Side-chain edits in a minibinder against the fibrinogen C-terminal domain of human Ficolin-1

A surface made largely of polar loops poses a problem for a binder, because its side chains and exposed backbone are already well served by water, and any group that becomes buried needs a replacement partner. The site considered here, on the fibrinogen C-terminal domain of human Ficolin-1, was of this kind, with many serines and asparagines around a few aromatic and charged residues.

Target sequence: QSCATGPRNCKDLLDRGYFLSGWHTIYLPDCRPLTVLCDMDTDGGGWTVFQRRMDGSVDFYRDWAAYKQGFGSQLGEFWLGNDNIHALTAQGSSELRVDLVDFEGNHQFAKYKSFKVADEAEKYKLVLGAFVGGSAGNSLTGHNNNFFSTKDQDNDVSSSNCAEKFQGAWWYADCHASNLNGLYLMGPHESYANGINWSAAKGYKYSYKVSEMKVRPA

Starting sequence of the 82-residue helical minibinder: SVLARFREDLFDKAFKLIADPKLDADEISNESLDFVNNFYDANPEITQDQFLDLMKEFSAAHREYLKTGSFDALEEFRLKDQ

Co-folded model of the target and the binder:
């Protein structure tokens, strides 16, 4: 398909009759084709997934260049890339959903009314709308309006490098209430706040089995 | 007021965290941020702008404490809406 007629996101694919979750090619506003994971099952479907943790197979303690471009495997764990996430969220309004699964199989989620990531010139700033709800509680609103930081580019509001301290990459403030790009520490952990943490749900010493971050047109 | 209660509860939380000799500055900051998110969720009459403004004020006061060792800025934060 050409850019003029191709799907723009997973919701567009759902509206065209693609009812099964899986990999599809979409066309970003700049007409670049991008293969993305569509979640057509959760909460009415049409979600474009931009982050997945599931087994610890991919190193998420990466530098700015890696987070800009994206990394990982579409067959496993991945980060879609900050340029791509910006392109997906810059025009119109996208809602955000976070899905978390612990090592006992309990599922929790959080939803936000709008989600946008600024361009690289604005350091991929998080612009987050109201917390809608979810069983995981809210561990992201306090990160709103913060810049993205990696171990080699410290844009946080702390005197220390939060990305180095908590071994991840995130919209760190001073420092975090969530760390979904942290180390894959497989459930309870003795180290403080460096796992795949969502503080409102299981605190700073529990690292989730599955994490997915996904967007859909509002 | 809800804002006055927020300042008092956050100050009380931060004070307890600061008094714990096992916690460093990063742990105090993270635990305070987690507390604030939970308070925001429990108090739907607080707007996101009010929440973010309060967070900026608290962060500034806590940073002043870390720099000087003085509670003056945190006390001013606590008393502002009273």
């Amino acid at each position: 398909q050409s850019c003029a007629t191709g799907p723009r996101n997973c919701k567009d694919l759902l509206d065209r009759g693609y009812f099964l979750s899986g990999w599809h090619t979409i066309y970003l506003p700049d007409c670049r084709p991008l293969t993305v994971l569509c979640d057509m099952d959760t909460d009415g479907g049409g979600w474009t997934v931009f982050q997945r943790r599931m087994d610890g197979s991919v190193d998420f303690y990466r530098d700015w260049a890696a987070y800009k471009q994206g990394f990982g495997s579409q067959l496993g764990e991945f980060w879609l890339g900050n340029d791509n996430i910006h392109a997906l969220t810059a025009q119109g309004s996208s809602e955000l959903r976070v899905d978390l699964v612990d090592f006992e199989g309990n599922h929790q989620f959080a939803k936000y009314k709008s989600f946008k990531v600024a361009d690289e010139a604005e350091k991929y700033k998080l612009v987050l709308g109201a917390f809608v709800g979810g069983s995981a509680g809210n561990s992201l609103t306090g990160h709103n309006n913060n810049f993205f930081s990696t171990k080699d580019q410290d844009n946080d509001v702390s005197s220390s490098n939060c990305a180095e301290k908590f071994q991840g990459a995130w919209w760190y403030a001073d420092c975090h209430a969530s760390n979904l790009n942290g180390l894959y520490l497989m459930g309870p952990h003795e180290s403080y706040a460096n796992g795949i943490n969502w503080s409102a749900a299981k605190g700073y010493k529990y690292s989730y089995k599955v994490s997915e971050m996904k967007v859909r047109p509002a | 007021s809800v804002l006055a209660r927020f300042r008092e509860d956050l100050f009380d939380k931060a004070f307890k965290l600061i008094a714990d000799p096992k916690l460093d500055a990063d742990e105090i900051s993270n635990e305070s941020l987690d507390f604030v998110n939970n308070f925001y969720d429990a108090n739907p009459e607080i707007t996101q702008d009010q929440f973010l403004d309060l967070m900026k004020e608290f962060s500034a006061a806590h940073r002043e404490y870390l720099k000087t060792g003085s509670f003056d800025a945190l006390e001013e934060f606590r008393l502002k809406d009273q």

All structures and outcomes below were computed by a model rather than measured, and real binding may differ. Each step was applied to the best design so far, called the parent, and compared with it.

Step 1 made the edit N37E in the binder's second helix, and the variant was predicted to bind better. Asn37 had rested against target Asn138 and hydrogen-bonded to the backbone of Gly142. The longer glutamate lay against target Asn138 and Ser139 and bonded to the backbone of Leu140, Thr141 and Gly142, while some contacts elsewhere lapsed, including that of binder Asp41 with target Phe131. A carboxylate suits a run of backbone NH groups, although this comparison alone did not show that those bonds caused the gain. N37E was carried forward.

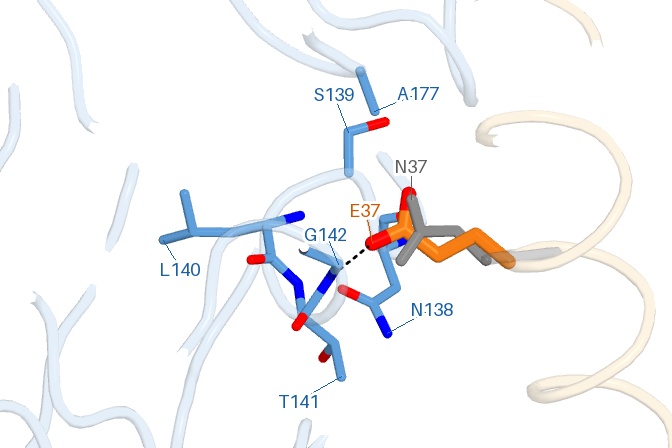
The N37E edit beside target residues Asn138 to Gly142 and Ala177, with the old side chain in gray, the new one in orange and the target's residues in blue. Throughout, dashed lines are the polar contacts of just the one model drawn; the text goes by what most predictions agree on, which may be fewer bonds.

In step 2, E37L left computed binding about the same. Leucine touched target Ser139 and Thr141 but could make none of the glutamate's hydrogen bonds to the loop backbone. Those bonds therefore appeared dispensable, perhaps because a nonpolar side chain costs less to take out of water. The parent kept Glu37.

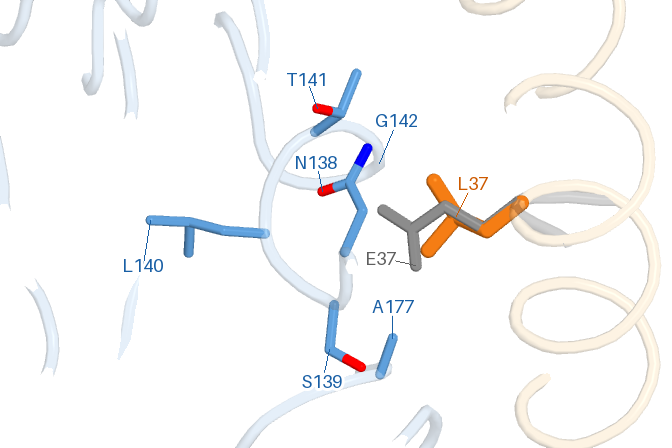
The E37L edit, shown with target Asn138 to Gly142 and Ala177.

Step 3 combined E27W+L33W+E37Q, all in the second helix, and the predicted effect was strongly negative. In the parent, Glu27 lay against target Tyr192, Leu33 against target His176 and Ala177, and Glu37 along the loop at target Asn138. The model could not place the variant on the target with confidence, so there were no new contacts to compare. Crowding by the tryptophans was a plausible cause, but no single edit could be blamed, and all three were dropped.

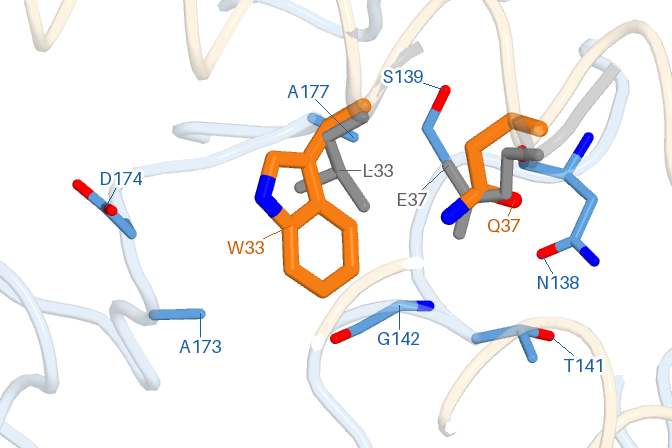
The E37Q and L33W edits among target residues including Asn138, Thr141, Gly142, Asp174 and Ala177.

With D34H in step 4, the modelled interface improved. Both the old and the new side chain at this second-helix position hydrogen-bonded to target Ser199 and sat against Ser199 and Tyr204. Since the partners were unchanged, the difference may have lain in charge: a mostly neutral imidazole is easier than a carboxylate to shield from water beside an aromatic ring. His34 became part of the parent.

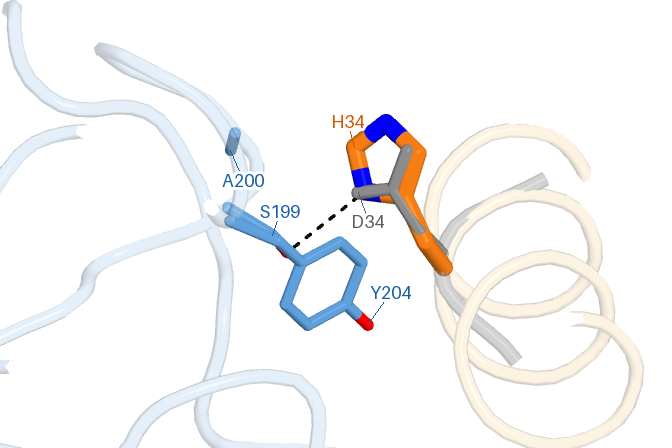
The D34H edit next to target Ser199, Ala200 and Tyr204.

Step 5, L54I in the binder's third helix, made no appreciable difference to predicted binding. Neither isomer kept up any contact with the target. Elsewhere, binder Met55 came to touch target Gly142 and binder Glu37 lost its contact with target Asn138, shifts that had no evident net effect. Leu54 was retained.

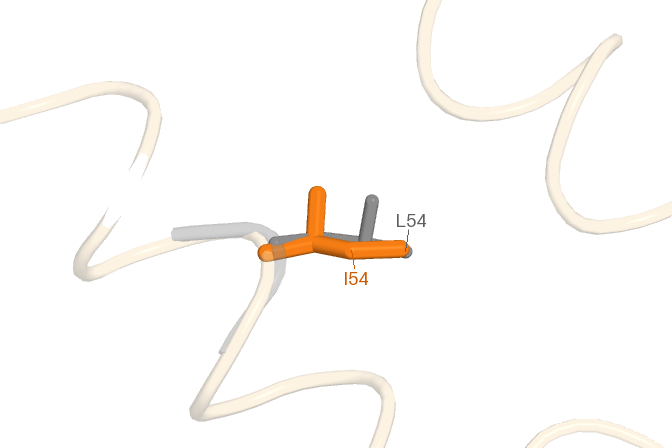
The L54I edit, with no target residue near enough to be drawn.

Step 6 introduced Q48S, also in the third helix, and computed binding went down sharply. Gln48 had lain against target Thr141 and Asn144 and hydrogen-bonded to the latter. Serine kept that bond but lost the packing. Target Thr141 also lost its contact with binder Phe51 and its backbone bond to binder Glu37. A general loosening around Thr141 may thus have outweighed the contacts gained with target Gly142 and Asp174. The parent kept Gln48.

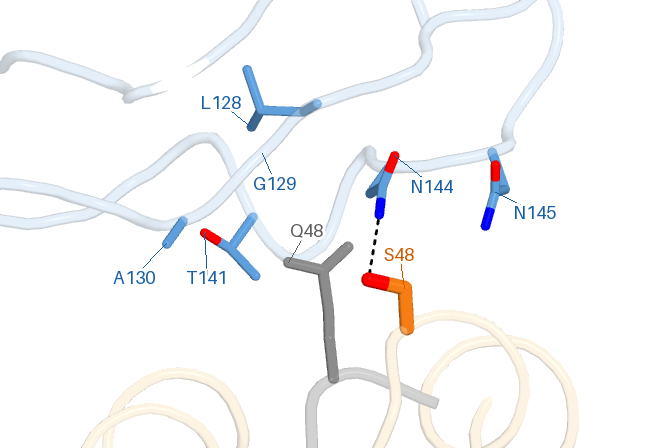
The Q48S edit with target Leu128 to Ala130, Thr141, Asn144 and Asn145.

The N38K variant of step 7 was more likely to bind, by the model. Position 38 lies in the second helix, but neither asparagine nor lysine engaged the target steadily, so the contacts did not explain the result. Lysine favors helices more than asparagine does and may have steadied the helix that carried most of the interface. The edit was kept.

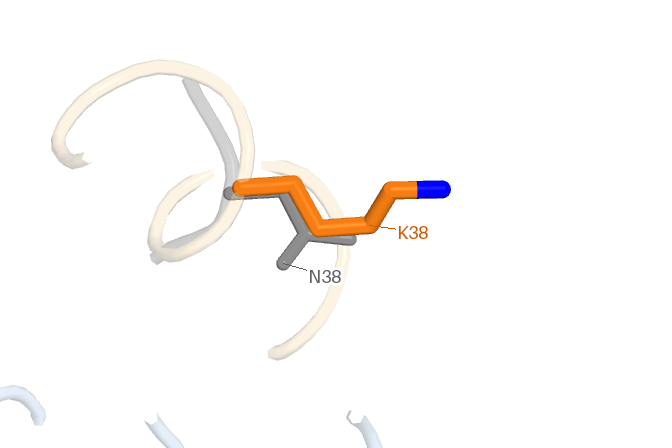
The N38K edit, with no target residue within drawing range.

Step 8 applied K16E+V36G+L66V, and the predicted effect was large and positive. The edits fell in the first, second and third helices, respectively, and none of these positions had a lasting contact with the target before or after. An indirect effect on helix packing or overall charge was possible, but the contacts offered no explanation, and glycine ordinarily weakens a helix. No edit could be credited separately, and all three passed into the parent.

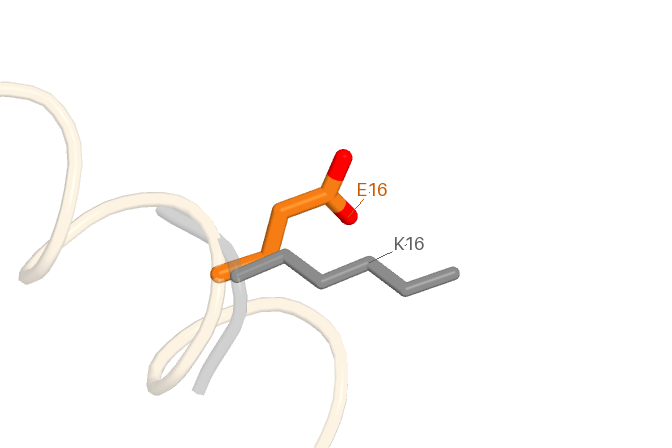
The K16E edit, which has no target residue close enough to show.

In step 9, the design carrying D26I+S29Y+R63K was predicted to bind worse. Early in the second helix, Asp26 had hydrogen-bonded to target Ser160, and Ser29 to target Asp174. Isoleucine and tyrosine still touched this region of the target but made neither bond. In the third helix, Lys63 preserved the arginine's salt bridge to target Asp174. The lost hydrogen bonds may have cost more than was saved by removing the charge of binder Asp26 from beside target Asp174, though the edits were not tested apart. None was adopted.

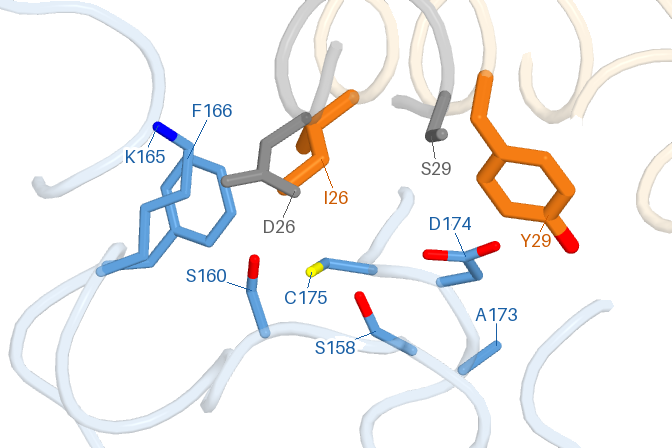
The D26I and S29Y edits facing target residues including Ser160, Lys165, Phe166 and Asp174.

Step 10 tested L33W alone, and the modelled interface deteriorated. Leu33, in the middle of the second helix, had nestled against target His176 and Ala177, whereas the indole lay against target Gly142 and Ala173. Binder Asn30 also stopped packing against target His176, and binder Arg63 lost its salt bridge to target Asp174. Tryptophan seemed too large to take the leucine's place without disturbing its neighbors, which may also have contributed in step 3. Leu33 stayed.

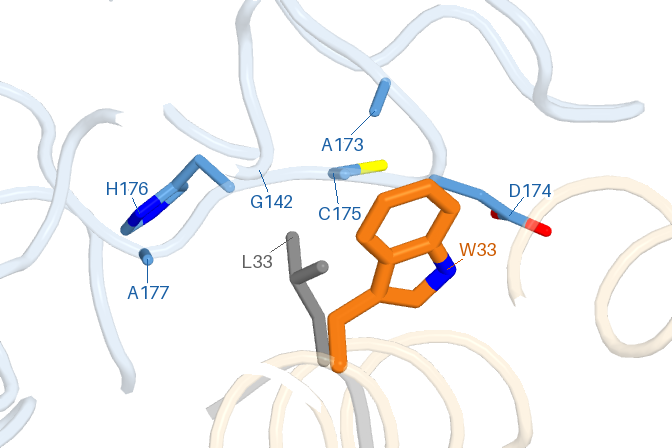
The L33W edit beside target Gly142 and Ala173 to Ala177.

E37F, in step 11, made the design much less likely to bind, by the model. The ring touched the whole target stretch from Asn138 to Gly142, as well as Ala177, but made none of the glutamate's backbone hydrogen bonds. Further along the helix, binder Tyr40 parted from target Thr141, and binder Asp41 lost its hold on target Asn138. Because leucine had been tolerated without hydrogen bonds, the likelier cause was the bulk of the ring displacing these neighbors. The edit was discarded.

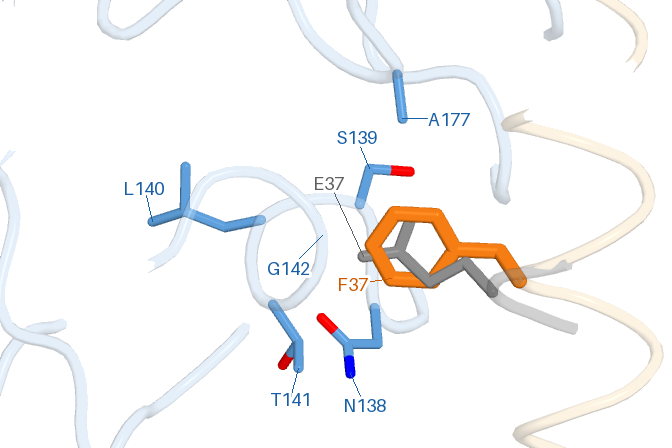
The E37F edit against target Asn138 to Gly142 and Ala177.

Step 12 made the edit N30M, and computed binding went down. Asn30, in the second helix, sat among target Phe166, His176, Tyr192 and Tyr204, where it hydrogen-bonded to the backbone of Cys175 and His176 and to the His176 side chain. Methionine filled the same space and kept the bond from the binder's backbone to target Tyr204, but lost those made by the side-chain amide. It probably left polar target groups covered and without partners. The bonds from binder Asp26 to target Ser160 and from binder Ser59 to target Asp174 also disappeared. Asn30 was retained.

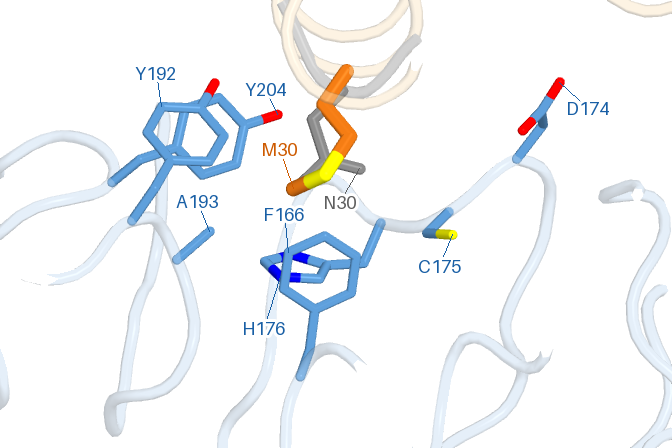
The N30M edit surrounded by target residues including Phe166, Cys175, His176, Tyr192 and Tyr204.

For E37T in step 13, the predicted effect was roughly neutral. The short threonine reached only target Asn138 and gave up the bonds to the backbone of Thr141 and Gly142. Together with the leucine and phenylalanine variants, this suggested that position 37 was more sensitive to excess bulk than to lost hydrogen bonds. The advantage of glutamate over the original asparagine remained unexplained. Glu37 stayed in the parent.

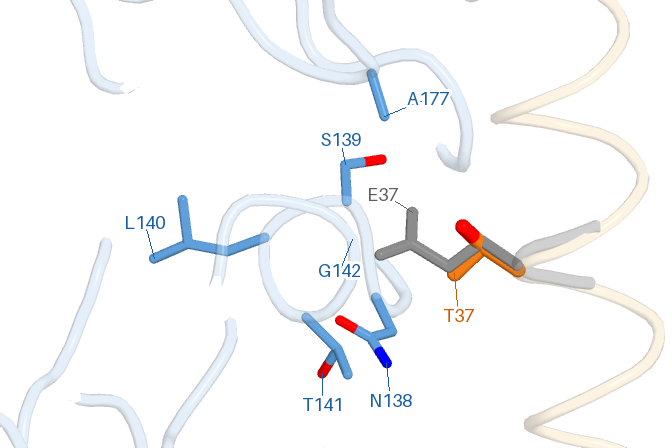
The E37T edit alongside target Asn138 to Gly142 and Ala177.

Step 14 repeated Q48S on the current parent, and computed binding was essentially unchanged. Gln48 had touched target Thr141 and hydrogen-bonded to Asn144, while serine made no persistent contact. Unlike in step 6, no contacts were lost elsewhere. The edits acquired in between may have made the interface less dependent on this residue, so the cost of an edit in one background need not carry over to another. Gln48 was kept.

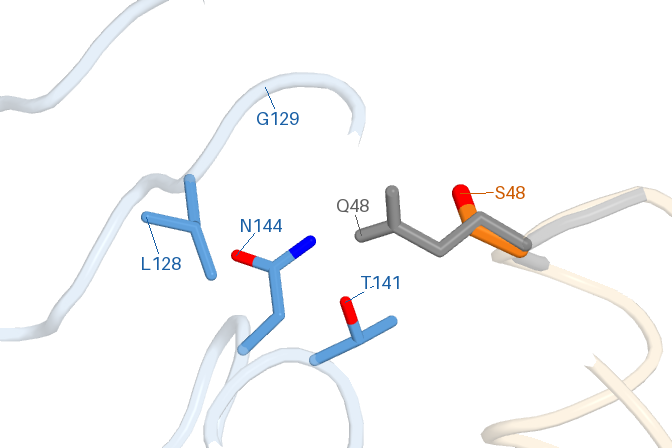
The Q48S edit near target Leu128, Gly129, Thr141 and Asn144.

In step 15, the N30L variant was predicted to bind worse. Like methionine, leucine fitted among the target's aromatic side chains but could not reproduce the amide's hydrogen bonds to Cys175 and His176. Binder Asp26 also drew away from target Lys165, and binder Leu52 from target Asn144. The agreement between two differently shaped nonpolar residues supported the inference that this pocket, despite its aromatic lining, called for a polar partner. The parent was unchanged.

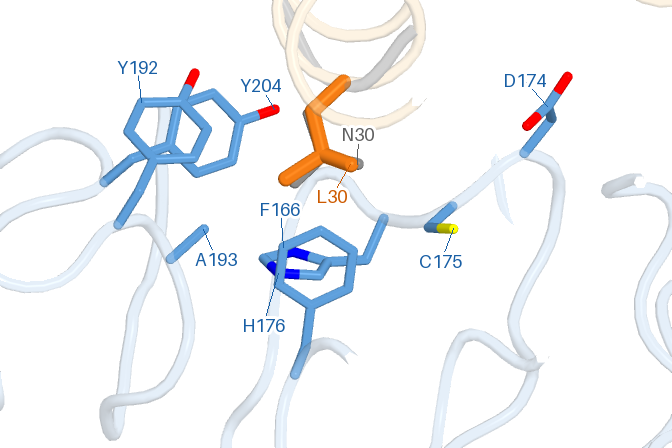
The N30L edit among target residues including Phe166, Cys175, His176, Tyr192 and Tyr204.

Step 16 brought together D24G+N30L+Y40H, with a negative predicted effect. Glycine removed the salt bridge between Asp24, in a binder loop, and target Lys165. Leu30 again lacked the asparagine's side-chain bonds, and His40 only grazed target Thr141, on which the tyrosine had rested. New contacts with target Gly129, Asn145 and Ala200 did not make up the difference. As N30L had been unfavorable alone, the result said little about the other two edits. The set was not carried forward.

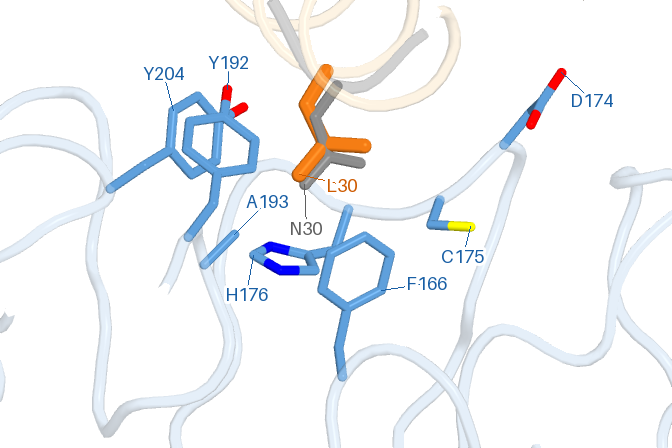
The N30L edit of the combined variant, with target residues including Phe166, His176, Tyr192 and Tyr204.

With H34F in step 17, the modelled interface neither improved nor deteriorated noticeably. Phenylalanine stayed against target Ser199 and Tyr204 without the histidine's hydrogen bond to Ser199, and binder Lys38 gained a bond to the backbone of target Asn138. The Ser199 bond thus seemed inessential, consistent with the idea that step 4 had helped by removing a negative charge. His34 remained.

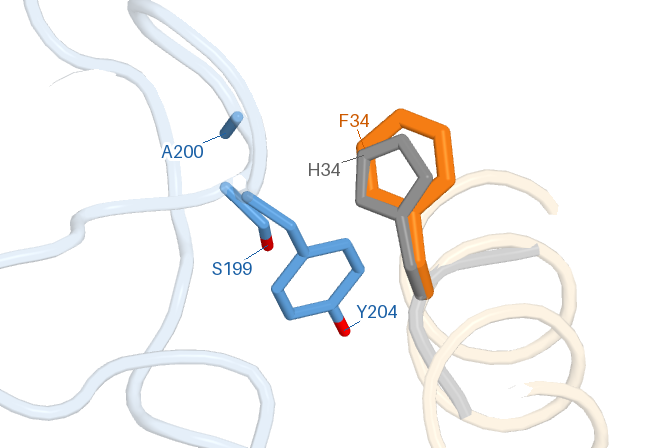
The H34F edit beside target Ser199, Ala200 and Tyr204.

Step 18, F15L+K22D+H34N, gave a design predicted to bind about as well as the parent. Binder positions 15, in the first helix, and 22, in a loop, had no stable contact with the target in either form. Asn34 kept the hydrogen bond to target Ser199 and the contact with Tyr204. Asparagine is close to aspartate in shape but uncharged, so its tolerance again pointed to charge at position 34, although compensation among the edits could not be excluded. The parent was retained.

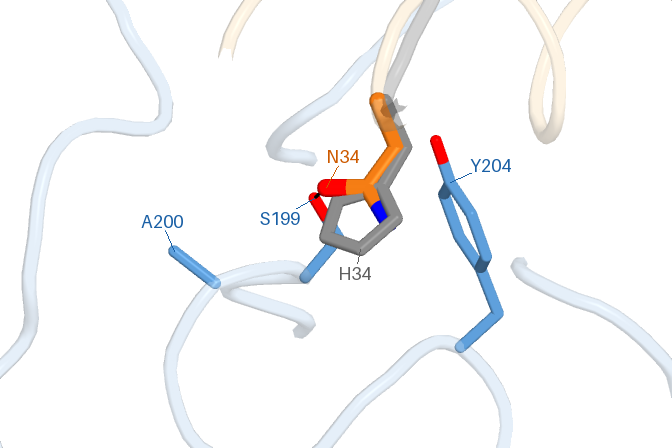
The H34N edit with target Ser199, Ala200 and Tyr204.

In step 19, E31I+Q48A+R63Q lowered computed binding. Glu31, in the second helix, had hydrogen-bonded to target Tyr192 and lain against Tyr192 and Tyr204, which isoleucine scarcely reached. Ala48 lost the glutamine's contacts. Gln63 exchanged the salt bridge with target Asp174 for bonds to the backbone of Val157 and Ser159, and the bridge from binder Asp24 to target Lys165 also lapsed. Since serine had been tolerated at position 48 in this parent, the edits at 31 and 63 were the likelier causes, but neither was isolated. None was kept.

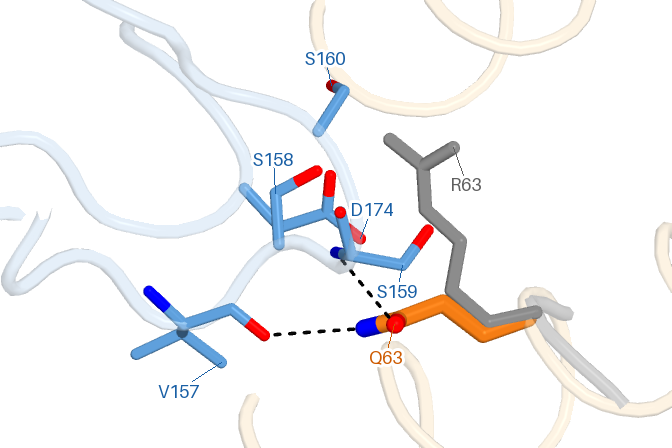
The R63Q edit near target Val157 to Ser160 and Asp174.

The best design overall was the one from step 8, which differed from the start by K16E+D34H+V36G+N37E+N38K. It was predicted to bind far better than the starting design, and its interface was modelled with confidence.

Final sequence: SVLARFREDLFDKAFELIADPKLDADEISNESLHFGEKFYDANPEITQDQFLDLMKEFSAAHREYVKTGSFDALEEFRLKDQ

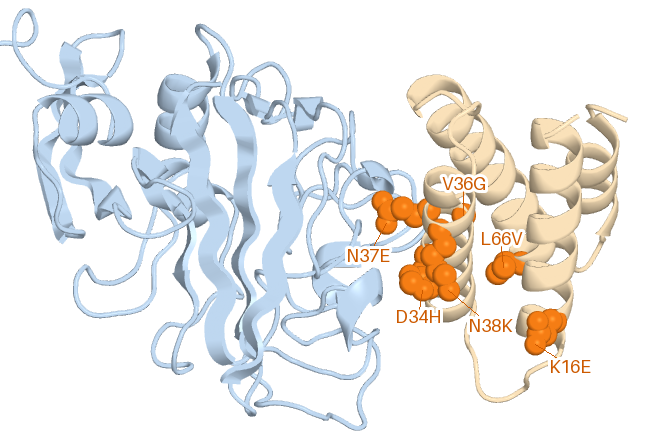
The whole final complex, with the target in pale blue, the binder in pale orange and the side chains that differ from the start as orange spheres.

Taken together, the predictions favored a binder whose second helix met the target's loops with polar side chains of moderate size. The clearest preferences were for asparagine at binder position 30, bonded to target Cys175 and His176, and for leucine over tryptophan at position 33, against target His176 and Ala177. Position 34, beside target Ser199 and Tyr204, fared better with histidine than with aspartate and accepted other uncharged residues. Position 37 accommodated glutamate, leucine or threonine about equally. Glutamine was the safer choice at position 48, near target Thr141 and Asn144, although its importance depended on the rest of the sequence.

On the weaker evidence of combined edits, the predictions also favored keeping binder Asp24, Asp26, Ser29 and Arg63 opposite target Ser160, Lys165 and Asp174, and binder Glu31 against target Tyr192. Positions without direct contact mattered as well, as shown by N38K and the K16E+V36G+L66V set. The changes to avoid, by the model, were nonpolar replacements for Asn30 and large aromatic rings at positions 33 and 37, even where they touched more of the target.